# Substitutions in a minibinder against a thiamine phosphate synthase/TenI protein

The target is a thiamine phosphate synthase/TenI domain-containing protein from Campylobacterota, possibly just one domain of it: MIAYAITDSFRDFQWIAQKANWIVYRDKTTPHYAHNAQRFVHESRNYPFDKVLLHGDYHLAYQLGAKGVHLTSSQIEQIPKAKALGLFVVASTHTQQEALQAQRLGVDTLTYSPIFDTPNKGKPIGLKALQELRDLIDTPIIALGGIVTEVQIEACILHGANGFASIRYFAPS

The starting design is an 81-residue minibinder: MELTKQEKKDKLFALFLKEFLKLNKEKGKNPNFADVELGTVEGIKKIAEKVIEKRKNDPEFVKKLKELAKKYIKEMKEVEK

This is the structural model for those sequences.
Amino acid sequence: MIAYAITDSFRDFQWIAQKANWIVYRDKTTPHYAHNAQRFVHESRNYPFDKVLLHGDYHLAYQLGAKGVHLTSSQIEQIPKAKALGLFVVASTHTQQEALQAQRLGVDTLTYSPIFDTPNKGKPIGLKALQELRDLIDTPIIALGGIVTEVQIEACILHGANGFASIRYFAPS
Amino acid sequence: MELTKQEKKDKLFALFLKEFLKLNKEKGKNPNFADVELGTVEGIKKIAEKVIEKRKNDPEFVKKLKELAKKYIKEMKEVEK
Repeated sequence: MIAYAITDSFRDFQWIAQKANWIVYRDKTTPHYAHNAQRFVHESRNYPFDKVLLHGDYHLAYQLGAKGVHLTSSQIEQIPKAKALGLFVVASTHTQQEALQAQRLGVDTLTYSPIFDTPNKGKPIGLKALQELRDLIDTPIIALGGIVTEVQIEACILHGANGFASIRYFAPS
Repeated sequence: MELTKQEKKDKLFALFLKEFLKLNKEKGKNPNFADVELGTVEGIKKIAEKVIEKRKNDPEFVKKLKELAKKYIKEMKEVEK
């Protein structure tokens, strides 16, 4: 299964690599994203991650030699440009319409969120919606939002996800 | 740190799901599981009932699923004691 860590940390790679096979650098608040992303890509190469991604900035991901980029839902129309650079592309989606659009544009994988209750994210879409999306698309689905327990992970797989993403599940204790 | 009763049941439920997913290697569509209560005996029963109904023409699978569900239902009930 895909075990996808979302992190703003440079100091936890050994811990994260014990549990995750994909990793993305995401930090919406730093004024130093490009500098930090360079360090993130460089240091992550010392660990057995299958995918090392940057968030949002697909030009930077290309320049730094990241495997790919994780695009926001507002960037779904940018999927073809990121793929033209040879990047592996993940896109965030929150609705069936967004997921269908991402699939039509050739996204490699998409996240579907928020599956479970997530602070400041409004109503969760739930496991039923996850299974309904699985029935509509062929694109691999990463479940995201409020996933912090193994029972939640396995429930997402039961409902048709190909893997999961989390911040807290991969954070050090 | 000692696990709560609910944390123990959640771990057992996760183990049931892992073994079930191996046993139920997908060849067709699964039933809808949205009404399953995670981390409960009732949740295990609901999964087993839905899947047995879909696969009732496969007696070897039905036998294995019933045995798996019985195992984890028993273990969850022991946690309640």

The site is formed by two helical stretches of the target. One presents the polar side chains of Lys128, Gln131, Glu132 and Asp135. The other offers a hydrophobic patch of Val151, Ala155, Ile157 and Leu158, along with Glu150, Glu154 and His159. The binder lays helix 1 against this patch, and the loop that follows reaches both stretches.

All structures and binding effects described here come from prediction, and none from experiment. Each trial makes one or more substitutions in the template, meaning the best design so far, and is compared with it.

## The loop and helix 1 at the hydrophobic patch

Trial 1 makes Gly39→Ser, and predicted affinity is higher. The loop glycine has no consistent contact with the target, and the serine only grazes target Val151. So small a contact hardly explains the gain, though replacing a flexible glycine may help the loop hold its shape. Ser39 enters the template.

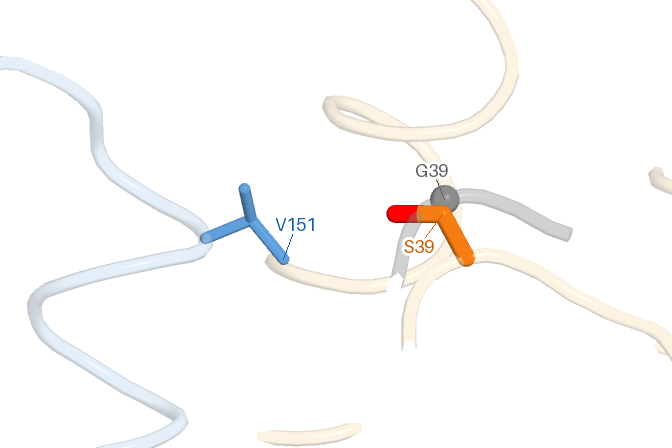
Gly39→Ser beside target Val151, with the old side chain in gray, the new one in orange and target residues in blue. Only one of the repeated predictions is pictured each time, with dashes for its possible hydrogen bonds; the text follows the consensus of the predictions, so the two can differ.

Trial 2 combines Ala14→Tyr, Leu17→Val and Leu38→Phe, and the modelled interaction gets much weaker. In the template's helix 1, Ala14 sits against target Glu150 and Val151, and Leu17 against Glu154 and Leu158, while Leu38 in the loop rests on target Ala155. The variant cannot be placed reliably on the target. Two aromatic rings may crowd a close fit, and valine has less reach than leucine, but the three effects cannot be separated. None is kept.

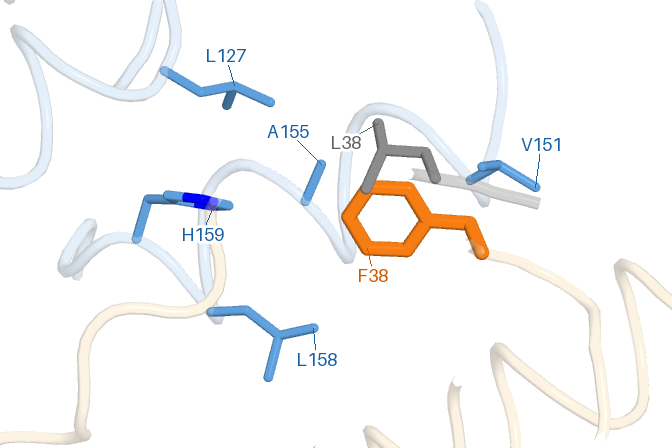
Leu38→Phe with target Leu127, Val151, Ala155, Leu158 and His159.

With Phe33→Lys in trial 3, predicted affinity is far lower. This loop phenylalanine lies against target Leu158 and His159 while its backbone hydrogen-bonds to Gln131 and His159, so it ties the two stretches of the site together. The lysine variant has no dependable binding mode, probably because a flexible, charged chain is a poor replacement for a broad nonpolar ring. Phe33 stays.

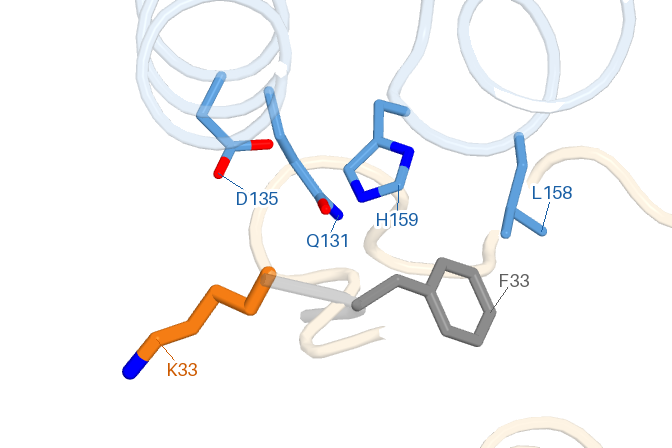
Phe33→Lys, with the variant overlaid on the template's pose, near target Gln131, Asp135, Leu158 and His159.

Trial 4, Leu38→Pro, greatly weakens the modelled interaction. Where leucine covers target Ala155, proline leaves the binder's position too uncertain to assign contacts. Proline both shortens the side chain and constrains the backbone, and either change could unseat this part of the loop. The template keeps Leu38.

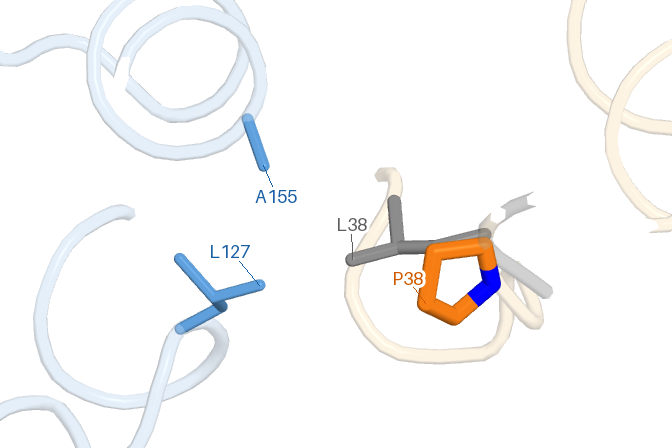
Leu38→Pro beside target Leu127 and Ala155.

Trial 5 tries Phe33→Leu, and predicted affinity is much lower. The ring that meets target Leu158 and His159 is gone, and no convincing complex emerges. Since leucine is also nonpolar, hydrophobicity alone seems insufficient here, and the size or flat shape of phenylalanine probably matters. The substitution is dropped.

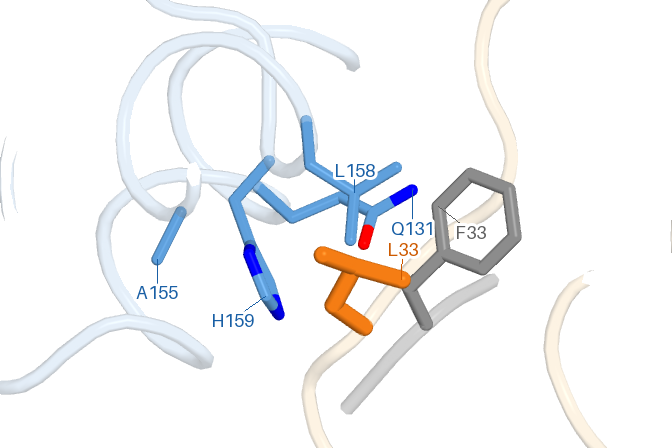
Phe33→Leu, with the variant overlaid on the template's pose, among target Gln131, Ala155, Leu158 and His159.

In trial 6, Ala14→Gln makes the modelled interaction much weaker. Glutamine keeps alanine's contacts with target Glu150 and Val151 and adds Glu154. However, binder Lys18, one helical turn away, loses its salt bridge to Glu150 and its contact with Glu154, and the backbone of binder Pro31 loses its hydrogen bond to target Gln131. The longer side chain seems to intrude where Lys18 needs to be, so its extra contact comes at a cost. Ala14 is retained.

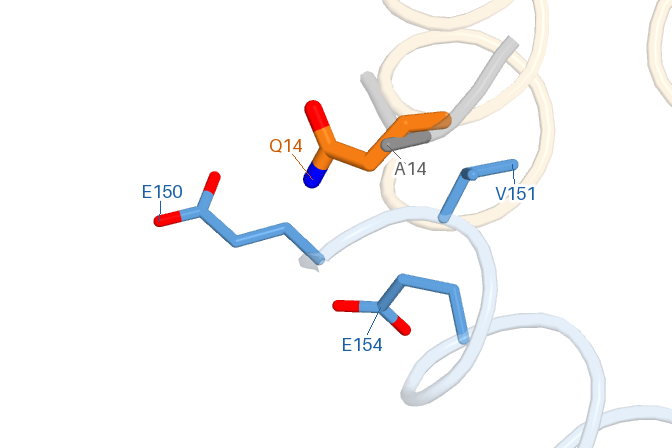
Ala14→Gln against target Glu150, Val151 and Glu154.

## The loop along the polar stretch

Trial 7 introduces Asn32→His, and the modelled interaction gets stronger. Asparagine only brushes target Gln131, whereas histidine lies against it and hydrogen-bonds to Asp135. The larger polar side chain appears to reach a partner that asparagine misses. Meanwhile, binder Leu17 exchanges its contact with target Leu158 for one with Ala155. His32 is carried forward.

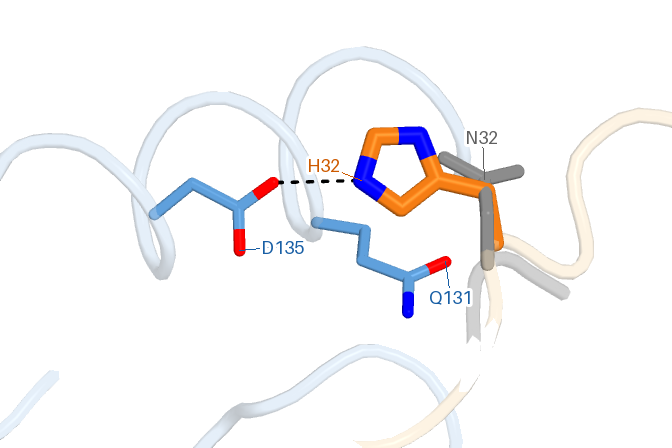
Asn32→His with target Gln131 and Asp135.

Trial 8 makes Ala34→Asp, and predicted affinity is far lower. Alanine rests on target Lys128; aspartate instead meets Gly126 and Leu127 and hydrogen-bonds to the backbone of Leu127 and Lys128. Binder His32 gains a contact with Lys128, and Leu38 one with Val151. Helix 1, however, loses the contacts of Asp10 with target Val151 and Leu21 with target Ile157, as well as the Lys18 salt bridge. Satisfying the carboxylate may pull the binder away from its seat on the hydrophobic patch. The template is unchanged.

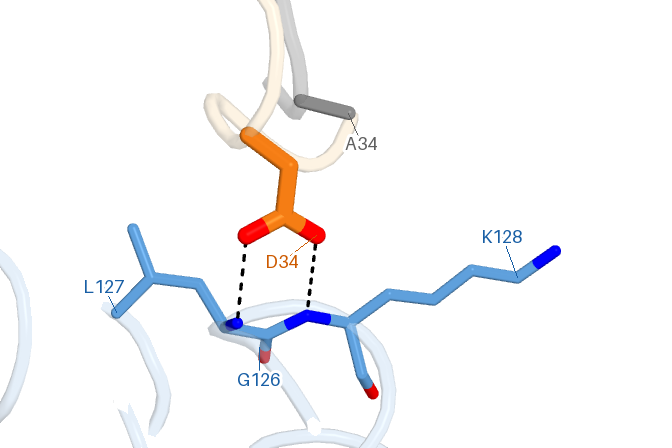
Ala34→Asp, with the old binder overlaid on the new pose, beside target Gly126, Leu127 and Lys128.

Phe33→Asp, in trial 9, leaves the modelled interaction much weaker. Without the ring against target Leu158 and His159, the binder again has no trustworthy placement. A short, charged side chain is presumably ill suited to covering a leucine, and phenylalanine remains in the template.

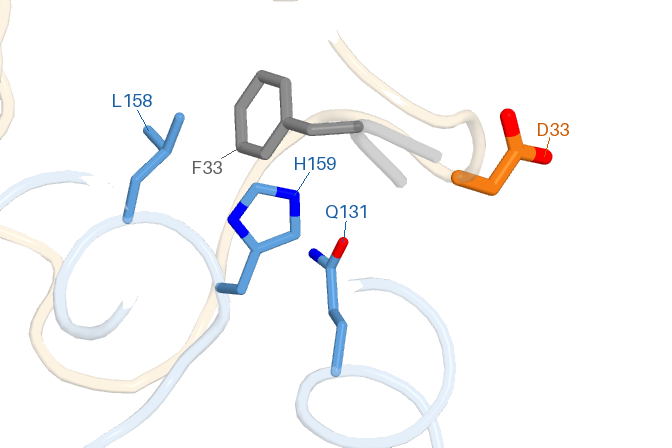
Phe33→Asp, with the variant overlaid on the template's pose, near target Gln131, Leu158 and His159.

Trial 10 brings together His32→Arg, Ala34→Asp and Lys45→Glu, and predicted affinity is higher. Arginine keeps histidine's contact with target Gln131 and replaces the hydrogen bond to Asp135 with a salt bridge. It also lies along Glu132 and hydrogen-bonds to the backbone of Lys128 and Gln131. Asp34 now simply rests on target Lys128, as alanine does, and position 45 in helix 2 has no persistent target contact before or after.

Arginine is the likeliest contributor, since its long, positive side chain suits this acidic surface and Asp34 alone is unfavorable in trial 8. No variant isolates the arginine or glutamate substitution, though, so the gain belongs to the combination. All three join the template.

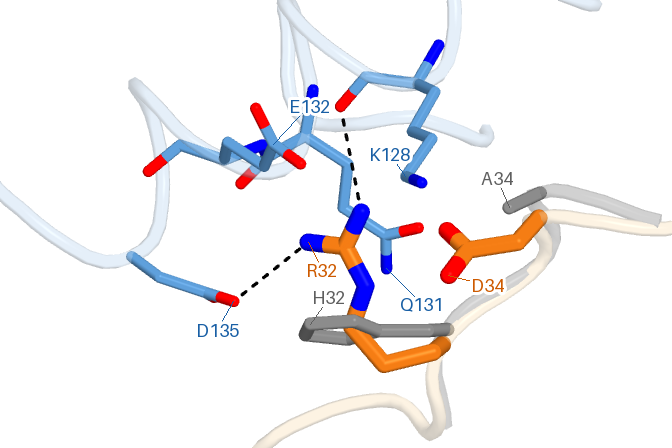
His32→Arg and Ala34→Asp with target Lys128, Gln131, Glu132 and Asp135.

## Side chains and backbone across the loop

After Leu38→Met in trial 11, predicted affinity is about the same. Methionine still covers target Ala155 and also reaches Leu127, but binder Leu17 loses Ala155 and the Phe33 backbone loses its hydrogen bond to target His159. The position seems to tolerate a flexible nonpolar chain of similar size, with gains and losses roughly cancelling. The template retains leucine.

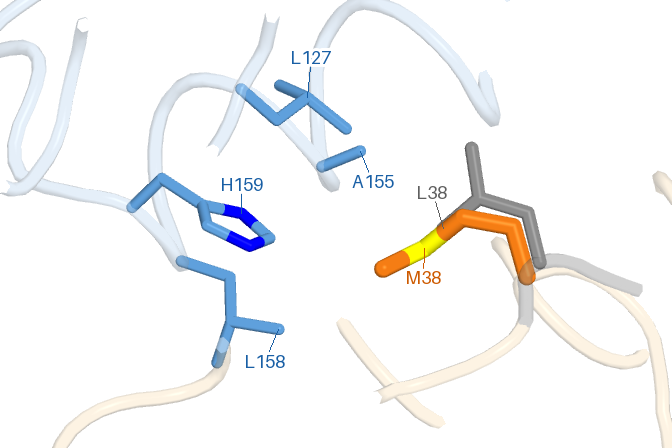
Leu38→Met among target Leu127, Ala155, Leu158 and His159.

Trial 12 makes Arg32→Pro, and the modelled interaction gets far weaker. Arginine's salt bridge, hydrogen bonds and packing give way to a contact with target Lys128. The loop finds other partners: Asn30 bonds to the backbone of target Leu158, the Pro31 backbone switches from target Gln131 to His159, and Asp34 touches target Gly126. In helix 1, Lys18 loses its salt bridge and Leu21 leaves target Ile157. Proline cannot donate hydrogen bonds, and the rearrangement apparently does not compensate. Arg32 stays.

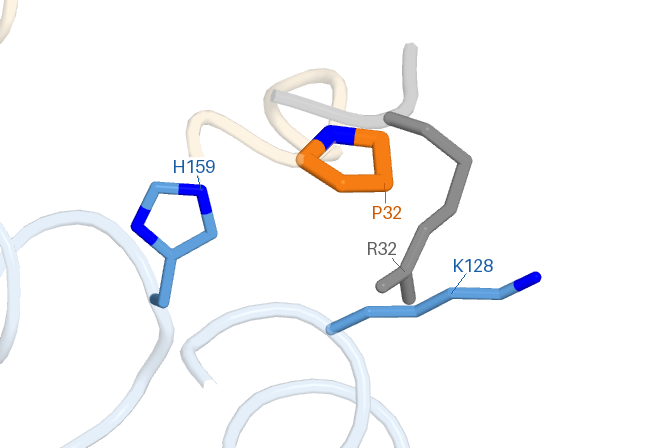
Arg32→Pro, with the old binder overlaid on the new pose, near target Lys128 and His159.

In trial 13, Asp34→Phe gives a much lower predicted affinity. Both side chains lie against target Lys128, so the visible difference is at binder Arg32, which loses its hydrogen bonds to the target backbone and its contact with Glu132. The bulky ring may keep the nearby arginine from seating properly. It is not adopted.

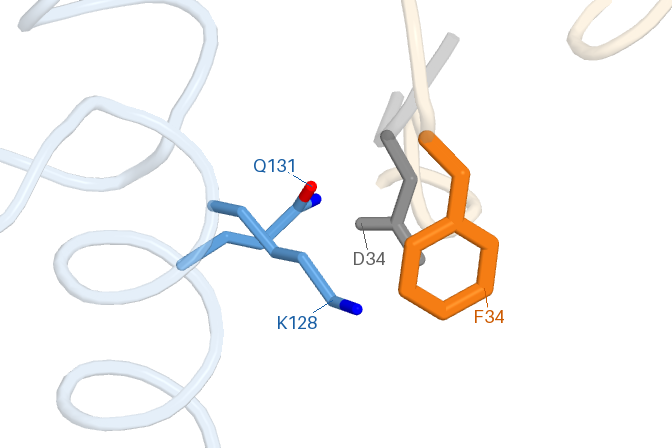
Asp34→Phe beside target Lys128 and Gln131.

With Pro31→Thr in trial 14, the modelled interaction gets weaker. Proline's backbone hydrogen-bonds to target Gln131, which threonine only skims. Binder Arg32 also loses its bonds to the target backbone, and Leu17 no longer meets target Ala155. Proline's rigidity probably helps orient both its own carbonyl and the arginine next to it. The template keeps Pro31.

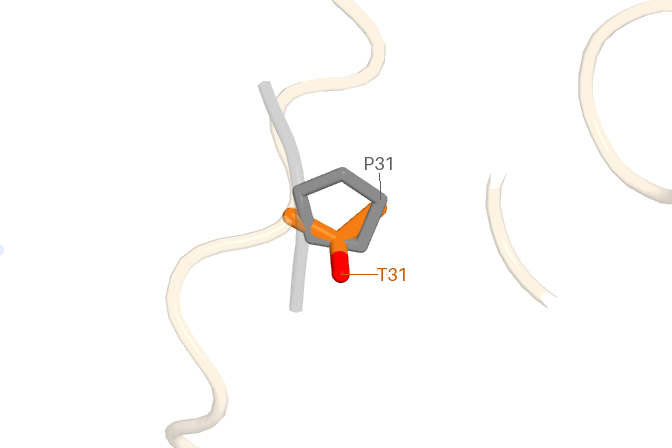
Pro31→Thr, with no target residue near enough to be drawn.

## Helix 1 and the adjoining loop

Trial 15 tests Ala14→Asn, and predicted affinity is far lower. Asparagine keeps alanine's contact with target Glu150 but loses Val151, and the binder shifts. Its Phe13 moves from target Val151 to Glu154 and Leu158, Leu17 leaves Ala155, and the Lys18 salt bridge breaks. Binder Asp10 also ends up near target Glu154, bringing two negative charges together. As with glutamine, a larger polar residue seems not to fit where helix 1 approaches the target closely. Alanine remains.

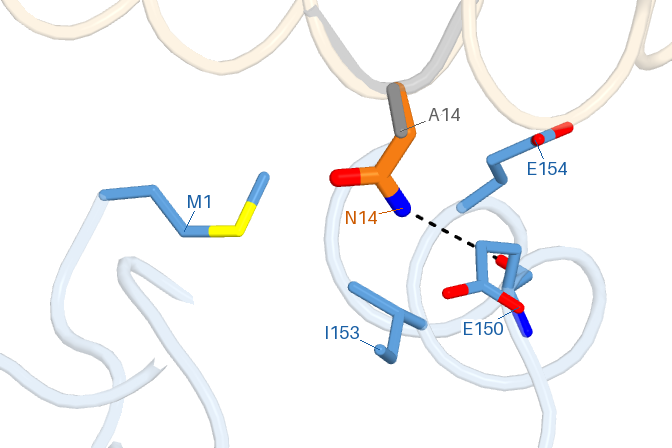
Ala14→Asn, with the old binder overlaid on the new pose, near target Met1, Glu150, Ile153 and Glu154.

Trial 16 combines Leu17→Ile, Arg32→Leu and Ser39→Asn, and the modelled interaction becomes much weaker. In the template, Leu17 lies on target Glu154 and Ala155, Arg32 engages the polar stretch, and Ser39 grazes target Val151. The variant yields no reliable complex to compare. Leucine cannot reproduce arginine's polar bonds, and β-branched isoleucine may fit helix 1 less well, but the loss cannot be assigned to any one substitution. All three are discarded.

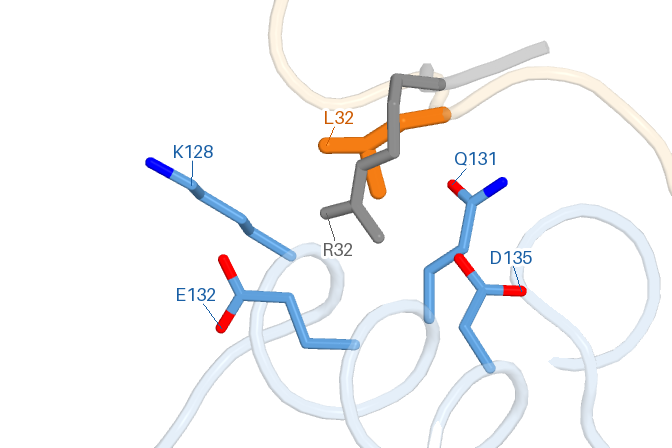
Arg32→Leu with target Lys128, Gln131, Glu132 and Asp135.

## The whole interface

The best design is the one from trial 10, which carries Asn32→Arg, Ala34→Asp, Gly39→Ser and Lys45→Glu relative to the start. Its predicted affinity is far higher than the starting design's, and its interface is modelled with confidence.

Its sequence is: MELTKQEKKDKLFALFLKEFLKLNKEKGKNPRFDDVELSTVEGIEKIAEKVIEKRKNDPEFVKKLKELAKKYIKEMKEVEK

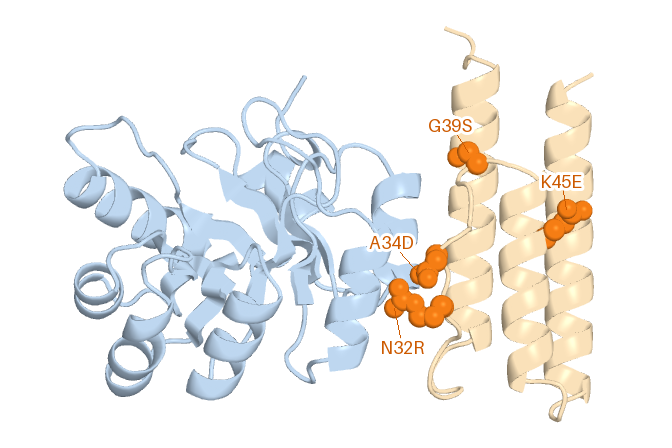
The whole final complex, with the target in pale blue, the binder in pale orange and the side chains that differ from the start as orange spheres.

Over the target's hydrophobic patch, the predictions favor a closely fitted nonpolar face. The binder supplies it through Phe13, Ala14, Leu17, Phe20 and Leu21 in helix 1, Phe33 and Leu38 in the loop, and Ile47 in helix 2, although several of these are never varied. Among the residues tried, position 14 does best with small alanine, position 33 with aromatic phenylalanine, and position 38 with leucine or methionine. At the edge, binder Lys18 pairs with target Glu150.

Along the polar stretch, they favor a side chain at position 32 that can bond to target Asp135: histidine or, in the best combination, arginine. Proline is preferred to threonine just before it, and serine to glycine farther along at 39. Position 34 accepts alanine, whereas aspartate does well only in the company of Arg32 and Glu45.

The predictions disfavor larger polar residues at 14, loss of the ring at 33, a bulky ring at 34, and proline at 32 or 38. They also disfavor gaining a local contact at the expense of the way helix 1 or the loop sits on the target.